The target was the DNA replication/recombination mediator RecO N-terminal domain-containing protein from the Parcubacteria group.

Target sequence: MYQKYHTEALVLGNREMSEADRVIVLFTRDFGLVRARASSIRKEHSKMRYSVQDYSRANVSLVKGKRGWRLAGAAALKSASGDRKCIGVFARIAELTVRLVHGEEKNDYLFAVLAEAHDALMREHVEASATIEIVCVARVLYALGYISTEALETALFTHTAYEREHVLEAETMRDKLLSSINKAIAETHL

Starting nanobody, numbered sequentially along the chain: QVQLQESGGGLVQPGGSLRLSCAASGFDFSLYNMYWVRQAPGEGREWVSVISWYLGITYYADSVKGRFTIARDNVKNTLYLLMDSLKSDDTAVYYCAASEGNSYDIEEYQHWGQGTQVTVSS

Computed backbone of the complex, before any changes:
């Protein structure tokens, strides 16, 4: 049975397997973190490679076989464009997420956290990129059970938005957020 | 070629200080957890300290806590161990190691240096 699956996804990374083939690391809306093989994606005229460049947002078609997931198609929704600093922030968030997430289970909160952080960071001239990183990483760690919100006394974890008011709230509690992040990173068996 | 090259070892009196360096090449240093591991004469390897790739979070073995400081410089691709208040029990070959995975199990580390000798003696 070769059923196709369609989902929105964030491209968290690409890893070379061979001269022509890659593993694409996707955080998908519907299937959590998925590592999909992409055969022939490096061929000169493959339009698919432009749709799954690092840190892009795309609609993807996937096939799950005996040897795991394969990428069957992709259409870019939003490329990683804008300030190099902001792309670098998302790249760090992506790498952390890839290391921490161990399953392929759907996680609507975590997908929204990452997707809305992507939107906020890919706007040009985002002056709050450092604070957005802190909020996003705290939310990722919270979603994975590494942060408890009891001592933080904030609504920042009840939603996934990165509006100006949320960034300003996070700035007032920056030290508490960083302290929680530092403790949580330690507990992930670094 | 991946390389980790330790330096800065030597002979020091009890209560003295040393700074070890580990120069890294051949991999993306900023994406690796970095470790110090030591091996005393006739003993197995002992985990000493780690500094994480994300935010540089540090941990220490109880035997060195408060006396040793691990640090990293991602611009220079260099790991450091500042050793203060050295004791004879600190005499060992000190190795730096790197791993993408996070573990206290030294058997899981992906890259190792050659080691540098630290001798604490009167």
């Amino acid at each position: 049975m070769y059923q196709k699956y369609h989902t929105e996804a964030l491209v968290l990374g690409n890893r070379e397997m061979s001269e022509a083939d890659r593993v694409i690391v996707l955080f998908t809306r519907d299937f959590g973190l998925v590592r999909a093989r992409a055969s022939s994606i490096r061929k000169e005229h493959s339009k698919m490679r432009y749709s799954v460049q690092d840190y892009s947002r795309a609609n993807v078609s996937l096939v799950k076989g005996k040897r795991g997931w394969r990428l069957a198609g992709a259409a870019a929704l939003k490329s990683a464009s804008g300030d190099r600093k902001c792309i670098g922030v998302f790249a760090r968030i992506a790498e952390l997420t890839v290391r921490l997430v161990h399953g392929e289970e759907k996680n609507d909160y975590l997908f929204a956290v990452l997707a809305e952080a992507h939107d906020a960071l890919m706007r040009e001239h985002v002056e709050a990129s450092a604070t957005i990183e802190i909020v996003c990483v705290a939310r990722v760690l919270y979603a994975l059970g590494y942060i408890s919100t009891e001592a933080l006394e904030t609504a920042l974890f009840t939603h996934t938005a990165y509006e100006r008011e949320h960034v300003l709230e996070a700035e007032t509690m920056r030290d508490k957020l960083l302290s929680s992040i530092n403790k949580a990173i330690a507990e992930t068996h670094l | 070629q991946v390389q980790l090259q330790e330096s800065g070892g030597g002979l020091v009196q009890p209560g003295g200080s040393l700074r070890l360096s580990c120069a890294a090449s051949g991999f993306d240093f900023s994406l690796y957890n970095m470790y110090w591991v030591r091996q005393a004469p006739g003993e197995g390897r002992e985990w000493v300290s780690v500094i994480s790739w994300y935010l540089g979070i540090t941990y220490y073995a109880d035997s060195v806590k408060g006396r040793f400081t691990i640090a990293r410089d991602n611009v220079k691709n260099t790991l450091y161990l500042l050793m203060d208040s050295l004791k004879s029990d600190d005499t060992a070959v000190y190795y730096c190691a790197a791993s993408e995975g996070n573990s206290y199990d030294i058997e899981e580390y992906q890259h190792w240096g050659q080691g540098t000798q630290v001798t604490v003696s009167s």

All structures and effects described here were computed rather than measured, and remain unverified predictions.

For p.Asn33Met, in CDR1 of the binder, the call was that predicted binding went down. Asn33 had formed a hydrogen bond to the backbone of target Leu190, whereas the variant could not be placed reliably. Loss of the hydrogen-bonding amide was a plausible cause.

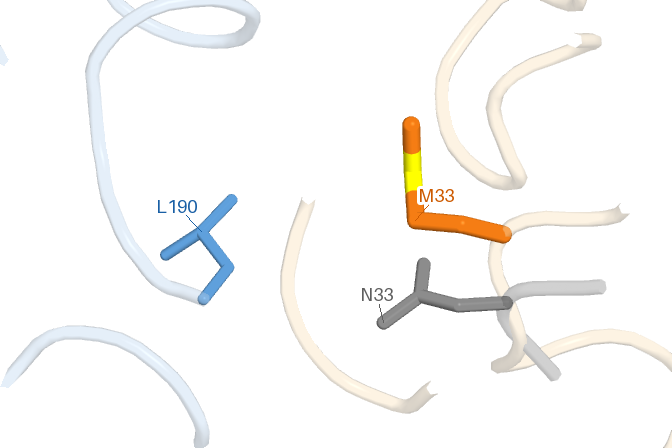
Binder p.Asn33Met near target Leu190, with the old side chain gray, the new one orange and target residues blue. Here and below, any dashes link polar atoms that lie close in one sampled model; the text goes by what most predictions agree on, which may be fewer bonds.

According to the prediction, the CDR2 variant p.Tyr54Asp bound worse than the baseline. Tyr54 had rested against target Arg92, Leu96, Val137 and Ile185 and hydrogen-bonded to Glu133. Aspartate gave no dependable pose, probably because a short, charged side chain suited neither this largely hydrophobic patch nor the nearby glutamate.

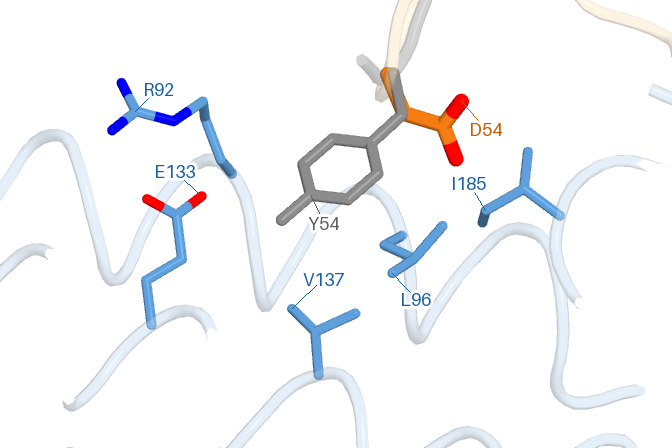
Binder p.Tyr54Asp laid onto the baseline pose, with target Arg92, Leu96, Glu133, Val137 and Ile185.

Put simply, p.Tyr54Met left modelled binding about as tight as before, and it was not retained. Methionine kept the contacts with target Leu96, Val137 and Ile185 but not those with Arg92 and Glu133. As the pose shifted, binder Leu31 and Trp53 reached target Arg92, binder Leu55 reached target Glu133, and binder Tyr59 left target Ala186. Gains and losses may have cancelled.

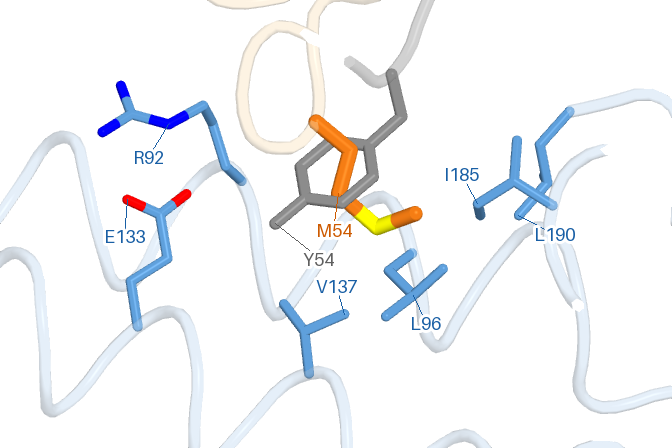
Binder p.Tyr54Met with target Arg92, Leu96, Glu133, Val137 and Ile185.

Carrying p.Gly101Lys in CDR3, the nanobody was predicted to be a stronger binder and became the baseline. Glycine had made no steady contact, while lysine lay against target His189, presumably burying additional surface.

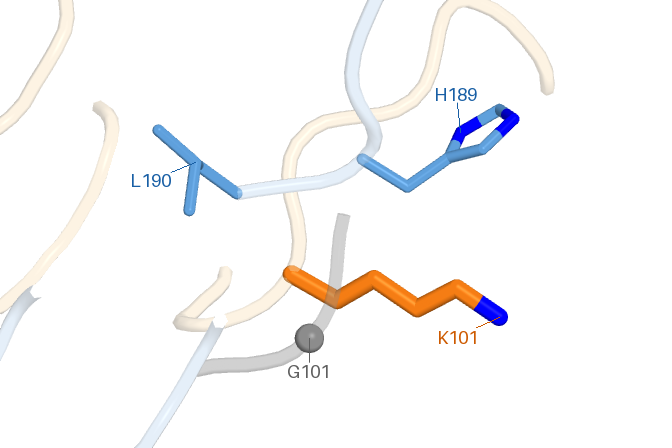
Binder p.Gly101Lys with target His189 and Leu190.

In silico, p.Asn102Glu in CDR3 lowered affinity sharply. Asn102 had packed against target His189 and Leu190 and made backbone hydrogen bonds with both. No reliable pose emerged with glutamate, whose extra length and charge may have disturbed this close pairing with the target's terminal loop.

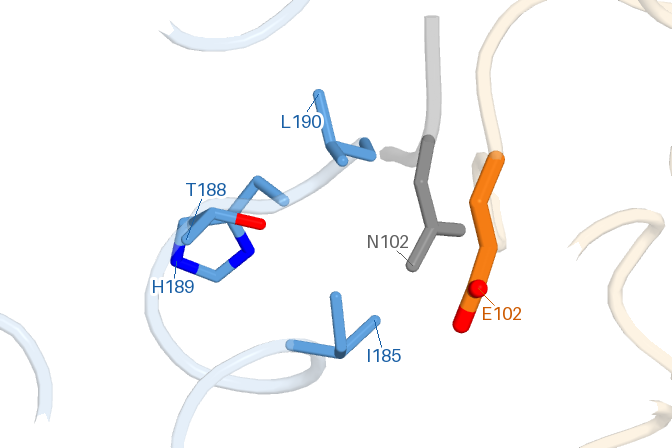
Binder p.Asn102Glu with target Ile185, Thr188, His189 and Leu190.

With p.Leu55Gln in CDR2, the binder was expected to bind much less tightly. Leu55 had only grazed target Ile181 and Asn182, yet the variant's placement became uncertain. Such light contacts did not explain the size of the effect, although a polar amide may have been costly to bury there.

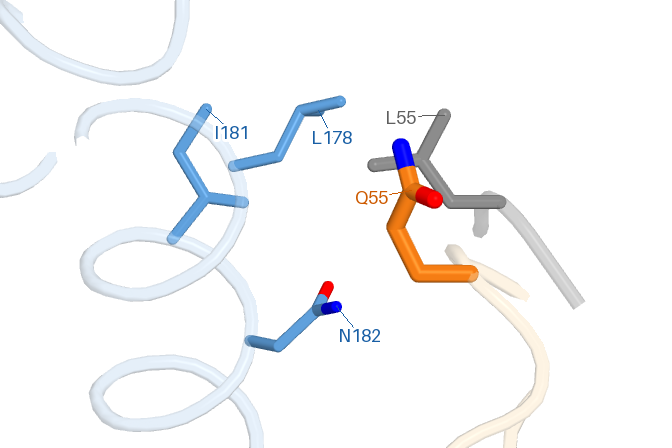
Binder p.Leu55Gln with target Leu178, Ile181 and Asn182.

The computed call for p.Lys101Asn was essentially flat binding, so Lys101 stayed. Packing against target His189 gave way to marginal contact with His189 and Leu190. This suggested that the earlier gain over glycine required neither lysine's charge nor its length.

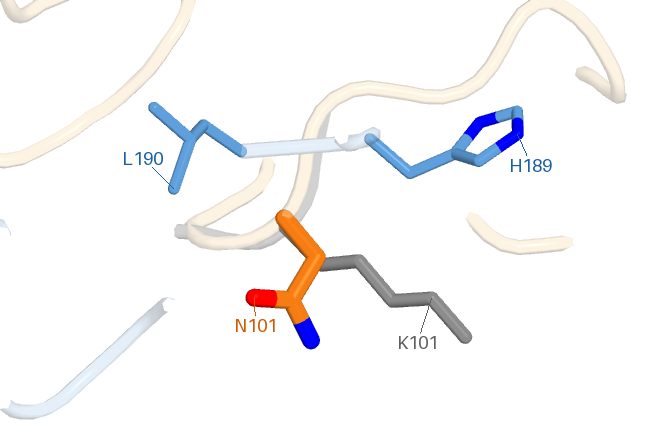
Binder p.Lys101Asn with target His189 and Leu190.

According to the prediction, the CDR2 variant p.Trp53Pro bound far worse than the baseline. Trp53 had covered Glu95, Leu96 and Arg99 on a target helix, and the variant had no well-defined pose. Proline removed a broad aromatic surface and may also have distorted the binder loop.

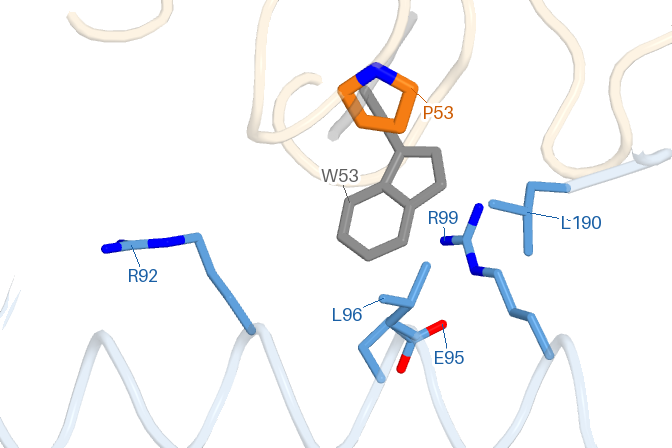
Binder p.Trp53Pro laid onto the baseline pose, with target Arg92, Glu95, Leu96 and Arg99.

Put simply, p.Tyr54Leu made the modelled binder stick more tightly, and it was carried forward. Leucine gave up the hydrogen bond to target Glu133 and the contacts with Arg92 and Leu96, but kept Val137 and Ile185. Binder Trp53 gained target Arg92 and binder Leu55 gained target Glu133 and Ile134, while binder Asn102 stopped packing against target Leu190. The smaller side chain may have let its neighbours settle closer to the helices.

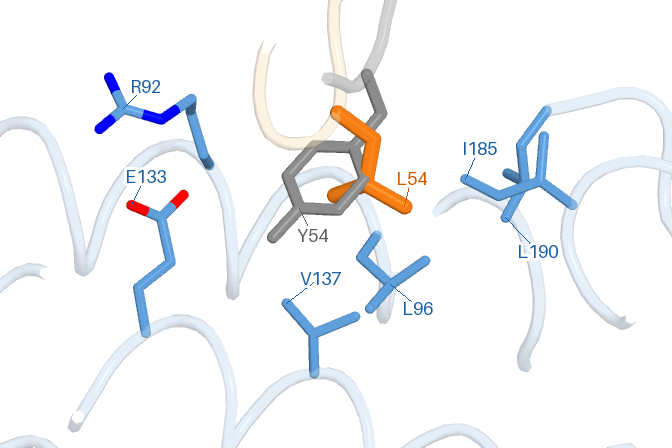
Binder p.Tyr54Leu with target Arg92, Leu96, Glu133, Val137 and Ile185.

Carrying p.Leu55His, the nanobody was predicted to be a far weaker binder than the baseline. Leu55 by then sat against target Glu133, Ile134, Val137 and Ile181. Histidine, like glutamine, left the pose unresolved, consistent with a preference for an aliphatic side chain on this mostly nonpolar surface.

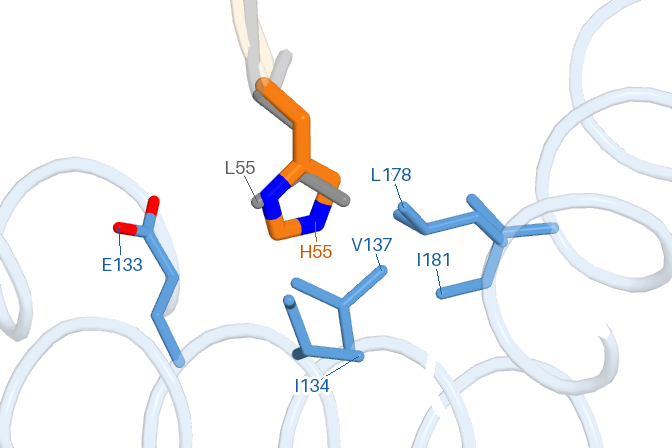
Binder p.Leu55His laid onto the baseline pose, with target Glu133, Ile134, Val137 and Ile181.

In silico, p.Tyr59His in CDR2 raised affinity, and it joined the baseline. Tyrosine had merely brushed target Asn182, whereas histidine hydrogen-bonded to it. The shorter side chain probably placed a ring nitrogen at a suitable distance from that amide.

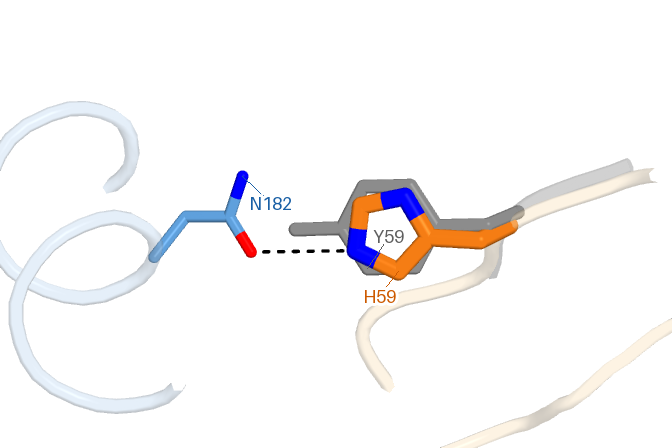
Binder p.Tyr59His with target Asn182.

With p.Leu54Phe, the binder was expected to bind far less tightly. In this baseline Leu54 contacted target Leu96, Val137 and Ile185, but phenylalanine yielded no trustworthy pose. Since leucine had also outranked tyrosine, the site appeared to favor a compact aliphatic shape over an aromatic ring.

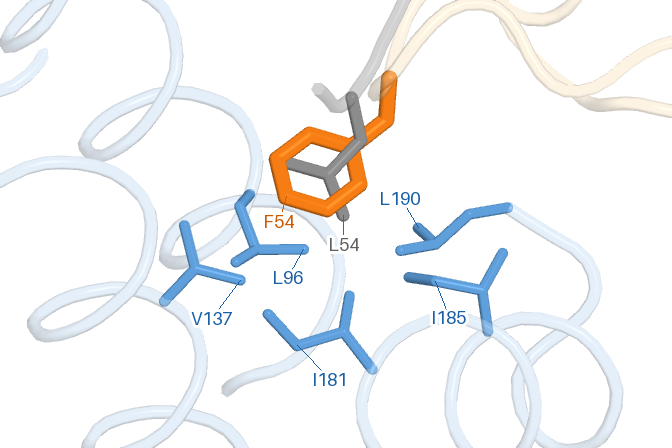
Binder p.Leu54Phe with target Leu96, Val137, Ile181 and Ile185.

For p.Asn33Ala, the call was that predicted binding fell steeply. Asn33 had only lightly touched target Leu190 in this baseline, and alanine made no steady contact. The backbone-to-backbone hydrogen bond of binder Asn102 switched from target His189 to Leu190. Asn33 may therefore have helped align the terminal loop, though these small changes did not fully explain the loss.

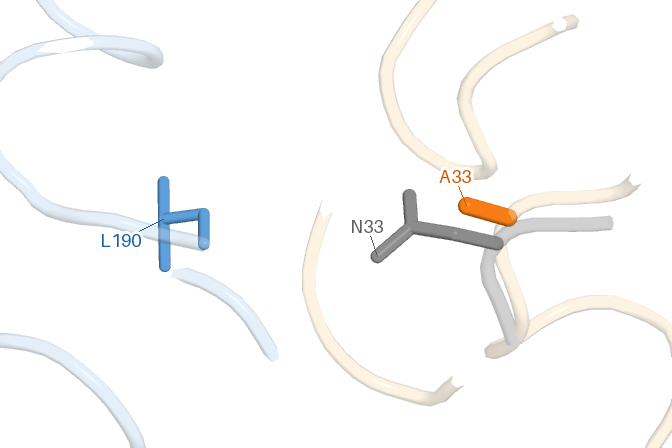
Binder p.Asn33Ala with target Leu190.

According to the prediction, the p.Asn33Asp variant bound far worse than the baseline. The light contact with target Leu190 gave way to an uncertain pose. Aspartate matches asparagine in size but is charged and lacks its side-chain hydrogen-bond donor. Together with methionine and alanine, it pointed to a need for the neutral amide.

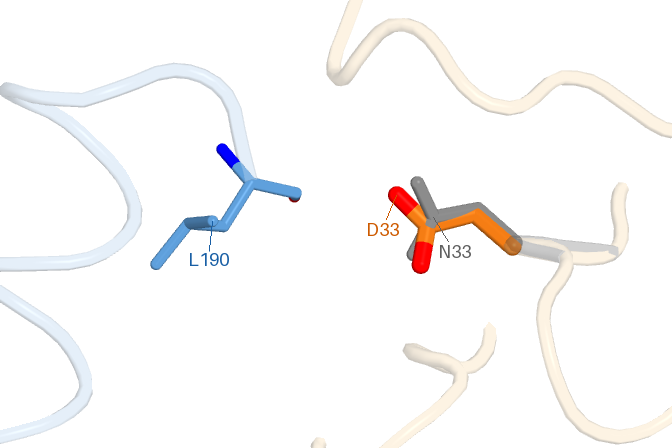
Binder p.Asn33Asp laid onto the baseline pose, with target Leu190.

Put simply, p.Ile57Gly in CDR2 made the modelled binder stick less tightly. Packing against target Asn182 disappeared, as did the hydrogen bond from binder His59 to that residue and the contact of binder Trp53 with target Leu190. Isoleucine probably also braced the loop, which glycine would leave more flexible.

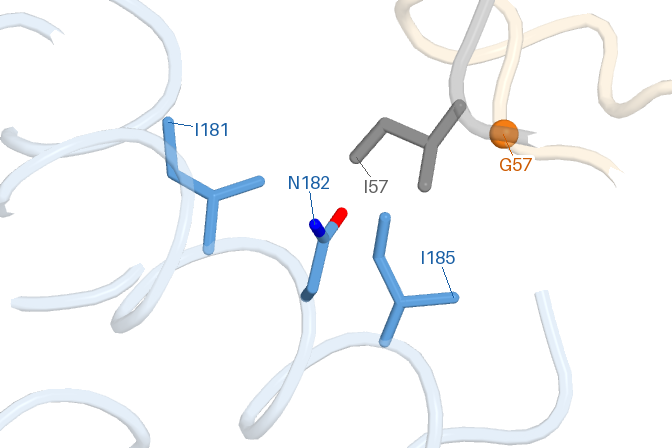
Binder p.Ile57Gly with target Ile181, Asn182 and Ile185.

Carrying p.Leu31Phe in CDR1, the nanobody was predicted to be a stronger binder and became the baseline. Phenylalanine preserved the packing against target Arg92 and Glu95 and the backbone hydrogen bond to Arg99, and additionally reached Ala91. The larger ring apparently covered more of this helix.

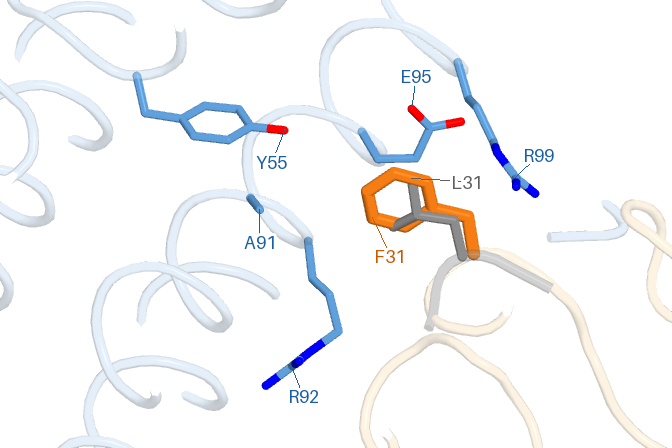
Binder p.Leu31Phe with target Tyr55, Ala91, Arg92, Glu95 and Arg99.

In silico, p.Glu100Thr in CDR3 did not appreciably alter affinity, and Glu100 was kept. Both residues hydrogen-bonded to target Arg99 through their backbone, which may explain the tolerance. Threonine's added packing against that arginine brought no clear benefit.

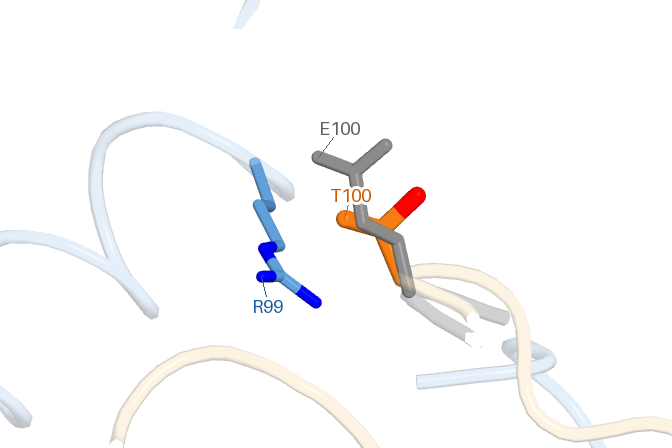
Binder p.Glu100Thr with target Arg99.

The best design overall carried p.Leu31Phe/p.Tyr54Leu/p.Tyr59His/p.Gly101Lys. It was predicted to bind far better than the starting nanobody, and its interface was modelled with confidence.

Final sequence: QVQLQESGGGLVQPGGSLRLSCAASGFDFSFYNMYWVRQAPGEGREWVSVISWLLGITHYADSVKGRFTIARDNVKNTLYLLMDSLKSDDTAVYYCAASEKNSYDIEEYQHWGQGTQVTVSS

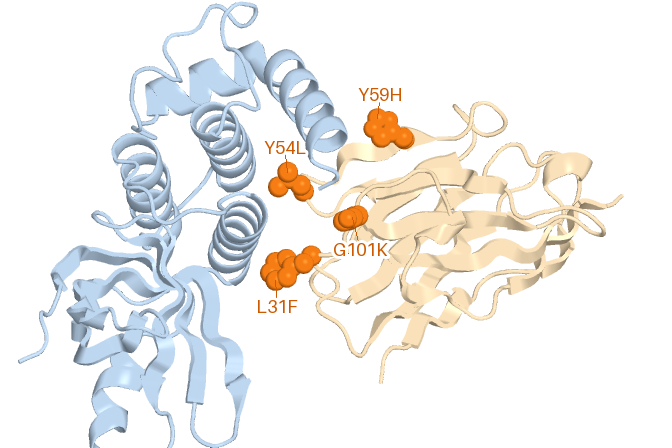
The final complex, with the target pale blue, the binder pale orange and side chains differing from the start as orange spheres.

Overall, the predictions favored a binder that laid hydrophobic side chains across the target's helices and held its terminal loop with neutral amides. Aromatic binder residues Phe31 and Trp53 suited the target helix spanning Ala91 to Arg99, while leucines at binder positions 54 and 55 suited the patch formed by target Leu96, Ile134, Val137, Ile181 and Ile185. Target Asn182 was best met by packing from binder Ile57 and a hydrogen bond from binder His59. Asparagines were preferred at binder positions 33 and 102, beside target His189 and Leu190. Binder position 100 accepted glutamate or threonine, and 101 accepted lysine or asparagine. The predictions argued against replacing Asn33 or Asn102, and against proline at 53, aspartate or aromatic rings at 54, polar side chains at 55, and glycine at 57 or 101.